Our target is a bacterial DNA-binding protein, or possibly one domain of it: MDEPKMLDCLNKIRQVLKGMITREQVSDWAEIYVSSDDPEIDDDQVWDMLILLSGIDLKDSPHSYLHCADDLNDWIEKYQ

The site spans helices and an adjoining loop, with acidic side chains beside a hydrophobic patch. We start from this nanobody: QVQLQESGGGLVQAGGSLRLSCAASGYIFIFRYNGWYRQAPGKEREFVAAIKGNGRTYYADSVKGRFTISRDNAKNTVYLQMNSLKPEDTAVYYCAAHDDVTPTHGLYWGQGTQVTVSS

In silico complex, binder last:
Amino acid sequence: MDEPKMLDCLNKIRQVLKGMITREQVSDWAEIYVSSDDPEIDDDQVWDMLILLSGIDLKDSPHSYLHCADDLNDWIEKYQ
Amino acid sequence: QVQLQESGGGLVQAGGSLRLSCAASGYIFIFRYNGWYRQAPGKEREFVAAIKGNGRTYYADSVKGRFTISRDNAKNTVYLQMNSLKPEDTAVYYCAAHDDVTPTHGLYWGQGTQVTVSS
């Protein structure tokens, strides 16, 4: 698997916002890199984004996620 | 059937510390994460902290630097170390586990343990 770029991360968020994939699927994808023994991620901003994405599936109640859609849009704006 | 049981709550003076424990029992399977939530009288239940299977931790802004979540997989137990406690931390604390298999409601909950911080 090639090293993820910022565009890959942003597209995952956009797909969540469109309902095309789940937050749990994005978290699982990001965890491949952030939990790896040798995560060949040279871009610090991509690393920071992967850490954010690893927590995208956390909930604040049984029926709602901790990070709302506005938060996800803010993440996109910060790194786009 | 998974059961979660909290312990370690009680009365403590402001500035003090408590350590909460959450023991899991029953049918054991992999959780997506374990977490702590709290509910003060007249308020909605709120997220406090979470720990994922890889050890990564997450905290609400109101507790960062004061609370530490940890997990002992051999004991199926999750801990919440609460330091520098404030009266605002007074609440019933609930331990939770996110089911990796059936995420529709998302969380198994314990019965709660009361934490009271006096000024």
């Amino acid at each position: 698997m090639d090293e993820p770029k910022m565009l890959d991360c942003l597209n995952k968020i956009r797909q969540v916002l469109k309902g095309m994939i789940t937050r749990e699927q994005v978290s699982d994808w990001a965890e491949i890199y952030v939990s790896s023994d040798d995560p060949e991620i040279d871009d610090d901003q991509v690393w920071d984004m992967l850490i954010l994405l690893s927590g995208i599936d956390l909930k604040d109640s049984p029926h709602s996620y901790l990070h709302c859609a506005d938060d996800l849009n803010d993440w996109i704006e910060k790194y786009q | 059937q998974v059961q979660l049981q909290e312990s370690g709550g009680g009365l403590v003076q402001a500035g003090g510390s408590l350590r909460l424990s959450c023991a899991a029992s029953g049918y054991i399977f992999i959780f997506r994460y374990n977490g702590w939530y709290r509910q003060a009288p007249g308020k909605e239940r709120e997220f406090v902290a979470a720990i994922k299977g890889n050890g990564r931790t997450y905290y609400a802004d109101s507790v960062k630097g004061r609370f530490t979540i940890s997990r002992d997989n051999a004991k199926n137990t999750v801990y919440l170390q609460m330091n520098s406690l404030k009266p605002e931390d007074t609440a019933v604390y609930y331990c939770a586990a996110h089911d990796d298999v059936t995420p529709t409601h998302g969380l198994y909950w314990g019965q709660g343990t009361q934490v009271t911080v006096s000024s």

None of these binders has been made or tested, so every structure and outcome is a computed prediction. Numbering runs sequentially along each chain, without an antibody scheme.

At the outset, the binder's Arg32 in CDR1 and Lys52 in CDR2 pair with target acids, while Tyr33 and Tyr37 hydrogen bond to the backbone of target Lys59. We compare each mutant with its parent sequence, the best design so far.

## Mutant 1: R56V

The predicted binding outlook for R56V is positive. In CDR2, arginine rests against target Val34, whereas valine only grazes it. Elsewhere, binder Ala50 gains contact with target Leu58, and binder Asn54 with target Glu31, so a compact side chain may help its neighbours settle. We keep Val56.

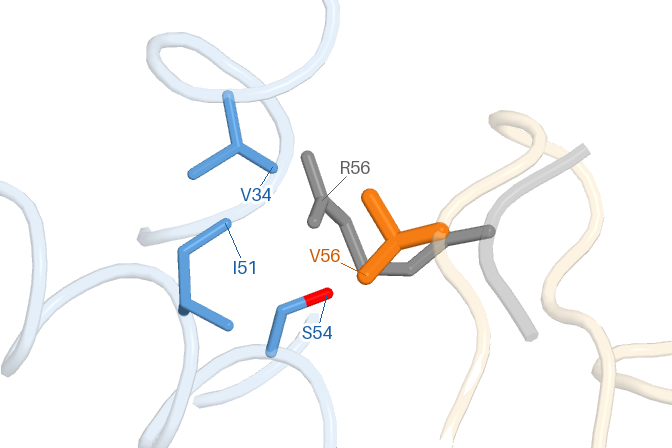
R56V, with the old side chain gray, the new one orange, and target Val34, Ile51 and Ser54 blue. These views use one predicted model apiece and draw its polar contacts as dashes; some don't hold up in repeat predictions, and the text doesn't count them.

## Mutant 2: K52A and Y58I

Following K52A and Y58I, predicted affinity decreases sharply. In the parent sequence, Lys52 bonds to target Ser27, Glu31, Ser54 and Asp57, and Tyr58 lies against target Gly55 and Leu58. The mutant cannot be placed reliably on the target, and we cannot divide the blame between these CDR2 mutations.

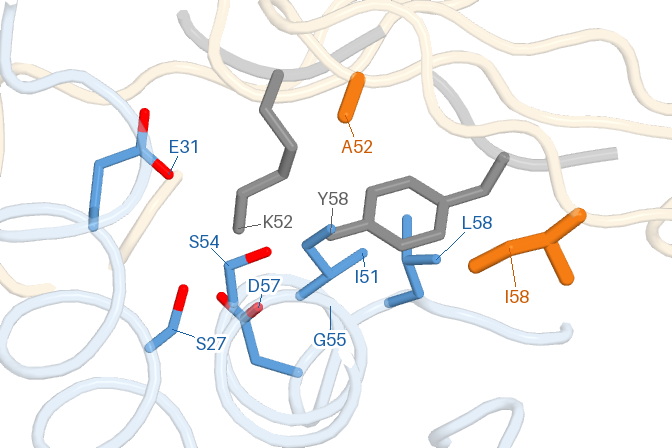
K52A and Y58I, with target Ser27, Glu31, Asp57 and Leu58.

## Mutant 3: T104S

In the modelled complex, T104S binds less favorably than the parent sequence. This CDR3 threonine has no lasting contact, and serine merely brushes target Lys59. The contacts don't explain the loss.

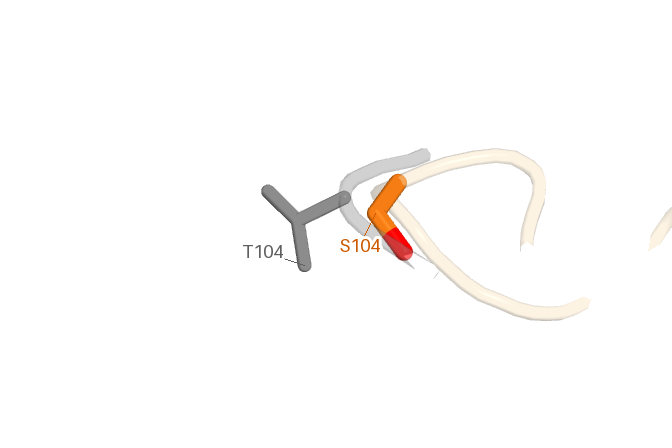
T104S, with no target residue near enough to draw.

## Mutant 4: N54S

Given N54S, predicted binding rises. Asparagine at this CDR2 position simply leans on target Glu31. Serine hydrogen bonds to it through both backbone and side chain, and touches target Ser35. Binder Val56 also closes up on target Val34, although binder Lys52 loses its Glu31 salt bridge. The shorter side chain probably lets the loop approach the acid. Ser54 joins the parent sequence.

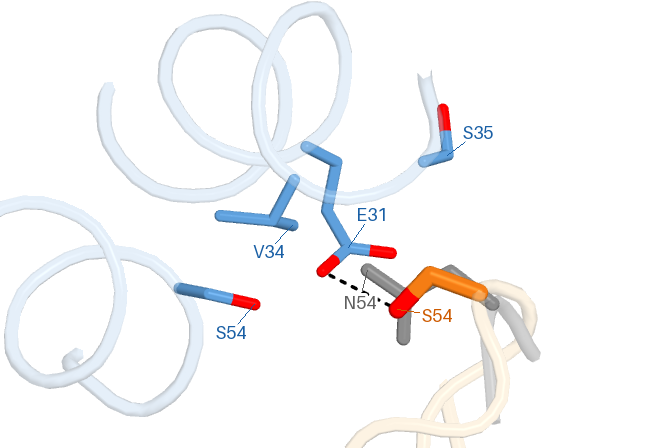
N54S beside target Glu31, Val34 and Ser35.

## Mutant 5: Y58F and H105D

Introduced together, Y58F and H105D are a predicted improvement. Phenylalanine gives up tyrosine's hydrogen bonds and its contact with target Ile51, but still covers target Ser54, Gly55 and Leu58, suggesting that the ring matters more than the hydroxyl. In CDR3, aspartate retains histidine's backbone hydrogen bond to target Lys59. We can't credit either mutation alone, and both go forward.

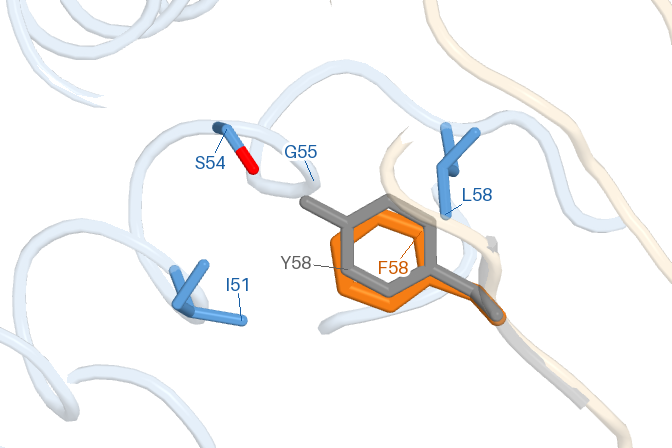
Y58F against target Ile51, Ser54, Gly55 and Leu58.

## Mutant 6: K52R

For K52R, the computed binding outlook is strongly negative. Arginine keeps the salt bridge to target Asp57 and adds one to Glu31, but drops lysine's hydrogen bond to Ser27. Meanwhile, binder Ser54 loses its backbone bond to Glu31, and binder Ala50 leaves target Leu58. The charge is unchanged, so the bulkier group may be displacing CDR2.

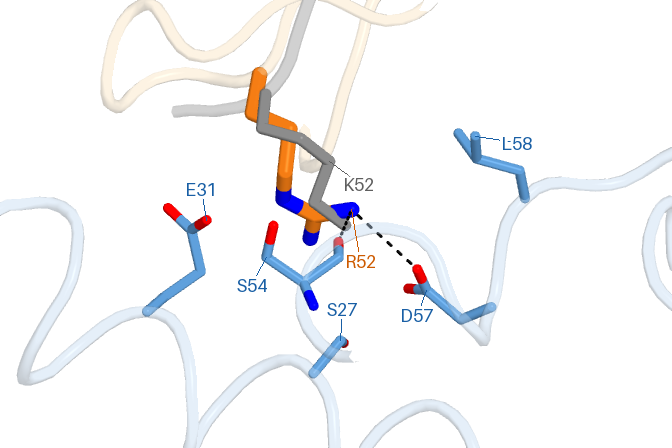
K52R among target Ser27, Glu31 and Asp57.

## Mutant 7: V56W and L107D

With V56W and L107D, expected affinity decreases. Tryptophan keeps valine's contacts with target Val34 and Ile51, reaches Trp47, and hydrogen bonds to the Val34 backbone. In CDR3, aspartate replaces leucine's packing against target Lys59 with a salt bridge. Crowding or the cost of stripping water from a charge might outweigh these gains, but neither mutation is isolated.

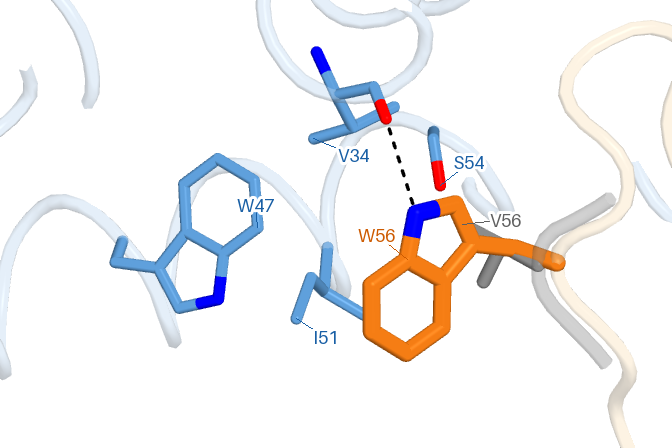
V56W beside target Val34, Trp47 and Ile51.

## Mutant 8: R32L and D105I

The mutant carrying R32L and D105I is modelled to bind far less favorably than the parent sequence. Leucine still touches target Glu24 but cannot form arginine's salt bridge to Asp28. Position 105 loses its backbone bond to target Lys59. Either loss could contribute.

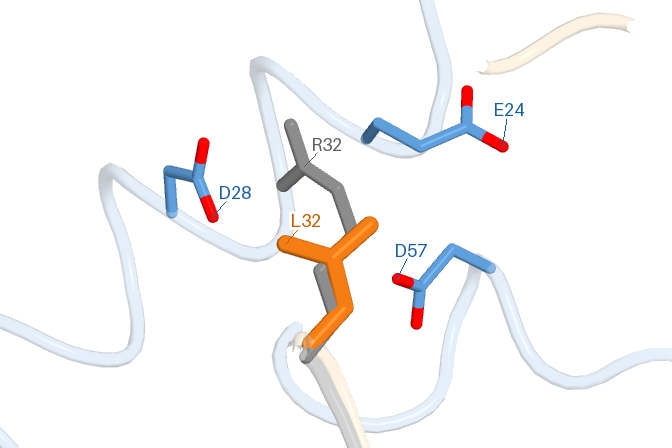
R32L facing target Glu24, Asp28 and Asp57.

## Mutant 9: K52R and T104S

Given K52R and T104S, predicted binding drops steeply. Arginine again trades the bond to target Ser27 for a Glu31 salt bridge, and binder Ser54 again loses its backbone bond. Neither residue at 104 holds a contact. Each mutation was unfavorable alone, and pairing them rescues nothing.

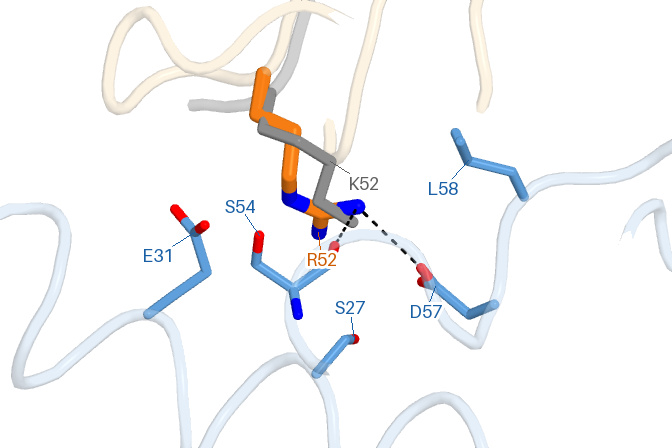
K52R with target Ser27, Glu31, Ser54 and Asp57.

## Mutant 10: R32K

R32K is a predicted setback for binding. Lysine preserves arginine's contacts with target Glu24 and Asp28, and adds a salt bridge to Asp57. However, binder Asp100 now sits close to target Asp28, and repulsion between those acids may explain the result.

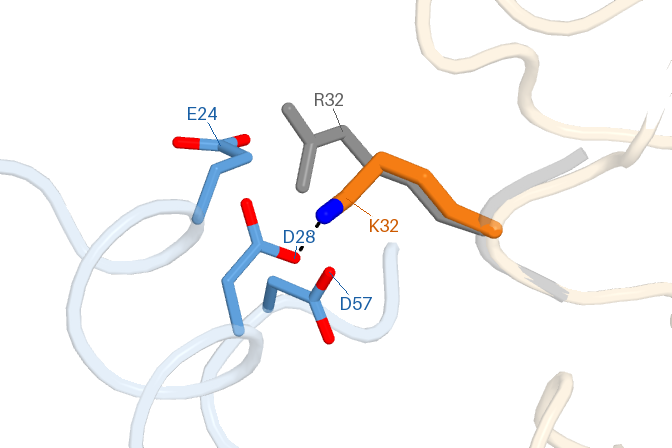
R32K facing target Glu24, Asp28 and Asp57.

## Mutant 11: A50L and V56F

The predicted binding outlook for A50L with V56F is strongly negative. In the parent sequence, Ala50 fits against target Leu58, and Val56 against target Val34 and Ile51. Enlarging both leaves no trustworthy model of the complex. Overfilling is plausible, but we can't say at which position.

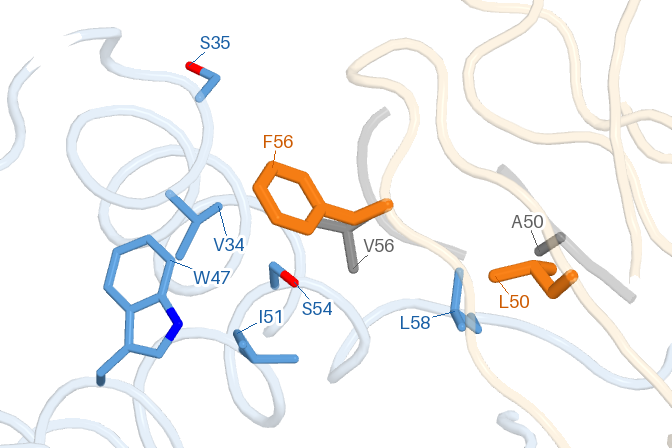
A50L and V56F near target Val34, Ile51 and Leu58.

## Mutant 12: F58H

Following F58H, computed affinity decreases. Like phenylalanine, histidine covers target Gly55 and Leu58. It also reaches Ile51 and hydrogen bonds to target Ser54, while the binder's own Ser54 loses contact with target Val34. This patch seems to prefer a nonpolar ring to an extra hydrogen bond.

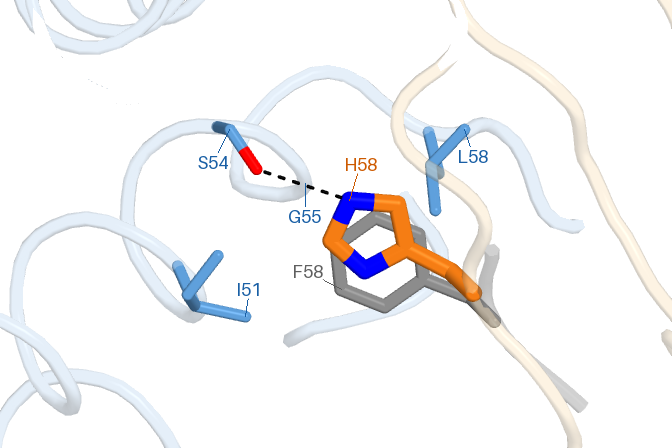
F58H against target Ile51, Ser54, Gly55 and Leu58.

## Mutant 13: F58Q

In the modelled complex, F58Q binds far less favorably. Glutamine hydrogen bonds to target Ser54 and the Ile51 backbone, but of the ring's packing partners it retains only Leu58. Binder Ser54 also loses its backbone bond to target Glu31 and its contact with Val34. A flexible polar chain appears a poor substitute for a flat hydrophobic face.

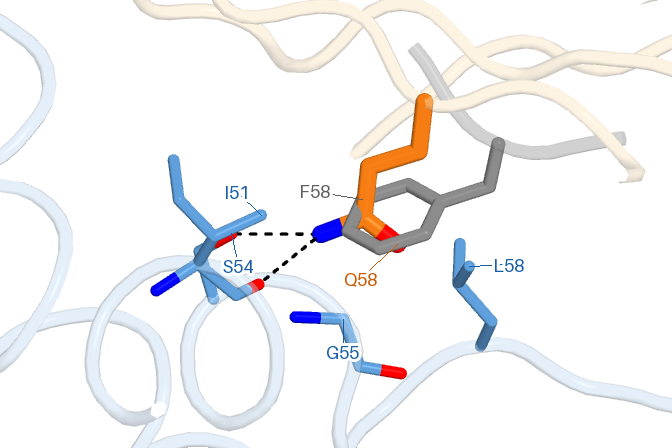
F58Q beside target Ile51, Ser54, Gly55 and Leu58.

## Mutant 14: K52N and S54H

With K52N and S54H, expected binding drops sharply. Asparagine bonds only to target Glu31, giving up lysine's links to Ser27, Ser54 and Asp57. Histidine touches target Glu31 and Ser35 without serine's hydrogen bonds. The polar network thins at both positions, and some hydrophobic packing nearby goes too.

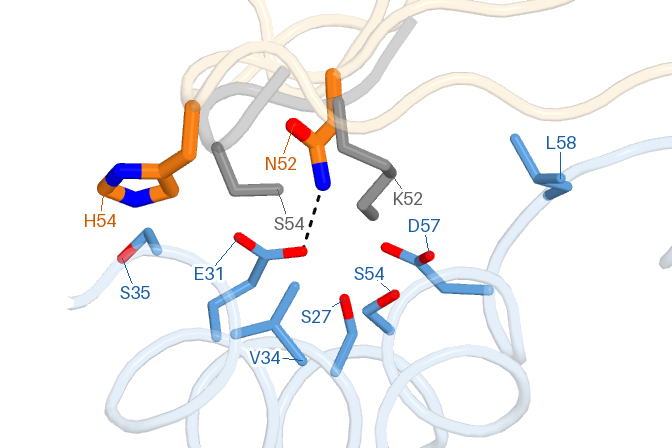
K52N and S54H with target Ser27, Glu31, Ser35 and Asp57.

## Mutant 15: V56M

Introduced alone, V56M is a setback for predicted binding. Methionine keeps valine's contact with target Val34 but misses Ile51. Binder Lys52 loses packing, and binder Ser54 its backbone bond to target Glu31. Short, branched valine may seat this loop better than a long chain does.

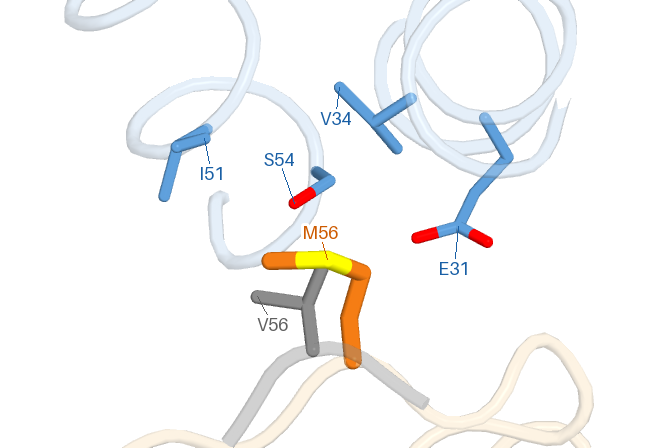
V56M near target Glu31, Val34 and Ile51.

## Mutant 16: K52V

After K52V, modelled affinity decreases. Valine only skims target Glu31, Ser54 and Leu58, and lacks lysine's hydrogen bonds and Asp57 salt bridge. Notice that the penalty is smaller than for arginine, which suggests that excess bulk here can cost more than missing bonds.

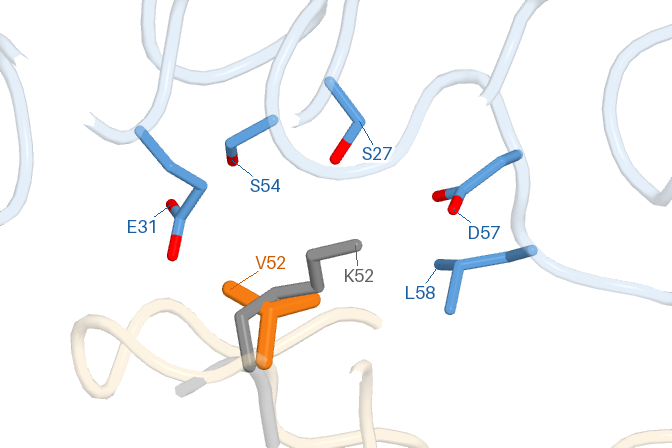
K52V among target Ser27, Glu31, Asp57 and Leu58.

## Mutant 17: H98I and D99E

With H98I and D99E, the mutant is predicted to bind about as favorably as the parent sequence. In CDR3, isoleucine loses histidine's glancing contacts with target Glu24 and Lys59, and neither acid at 99 engages the target steadily. These positions seem peripheral, and we keep neither mutation.

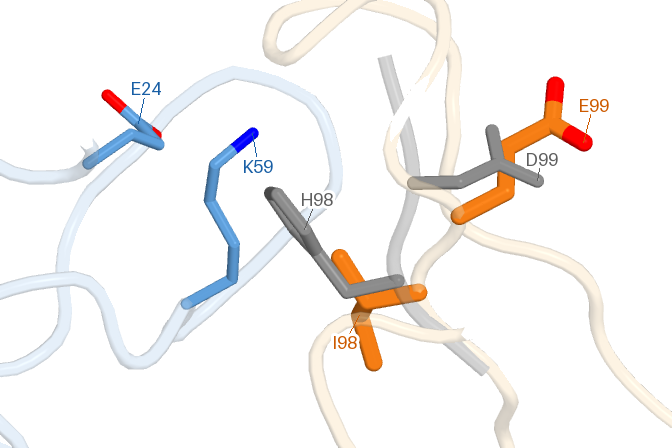
H98I and D99E near target Glu24 and Lys59.

## What the target asks for

The best design carries R56V, N54S, Y58F and H105D: QVQLQESGGGLVQAGGSLRLSCAASGYIFIFRYNGWYRQAPGKEREFVAAIKGSGVTFYADSVKGRFTISRDNAKNTVYLQMNSLKPEDTAVYYCAAHDDVTPTDGLYWGQGTQVTVSS

It is predicted to bind far better than the starting nanobody, with moderate confidence in the modelled interface.

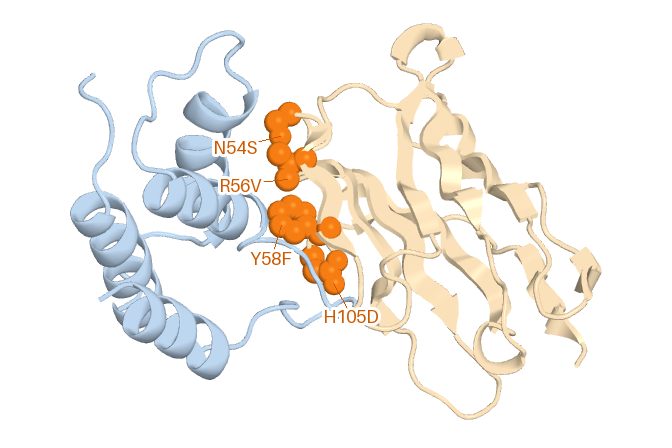
The final complex, with the target pale blue, the binder pale orange and the mutated side chains as orange spheres.

So what do the predictions favor? On the acidic side, they favor binder Arg32 paired with target Asp28, binder Lys52 reaching target Ser27 and Asp57, and a small serine at 54 bonding to target Glu31. On the hydrophobic side, they favor a compact valine at 56 against target Val34 and Ile51, and a nonpolar ring at 58 over target Gly55 and Leu58, with binder Ala50 alongside.

The target's loop is held at Lys59 by the binder's Tyr33, Tyr37, Leu107 and the backbone of Asp105, and at Leu66 by binder Phe47, although no mutant isolates their contributions.

The predictions argue against swapping lysine and arginine at 32 or 52, enlarging 56, or putting histidine or glutamine at 58. At this site, an added salt bridge or hydrogen bond seems worth little if the neighbouring residues lose their fit.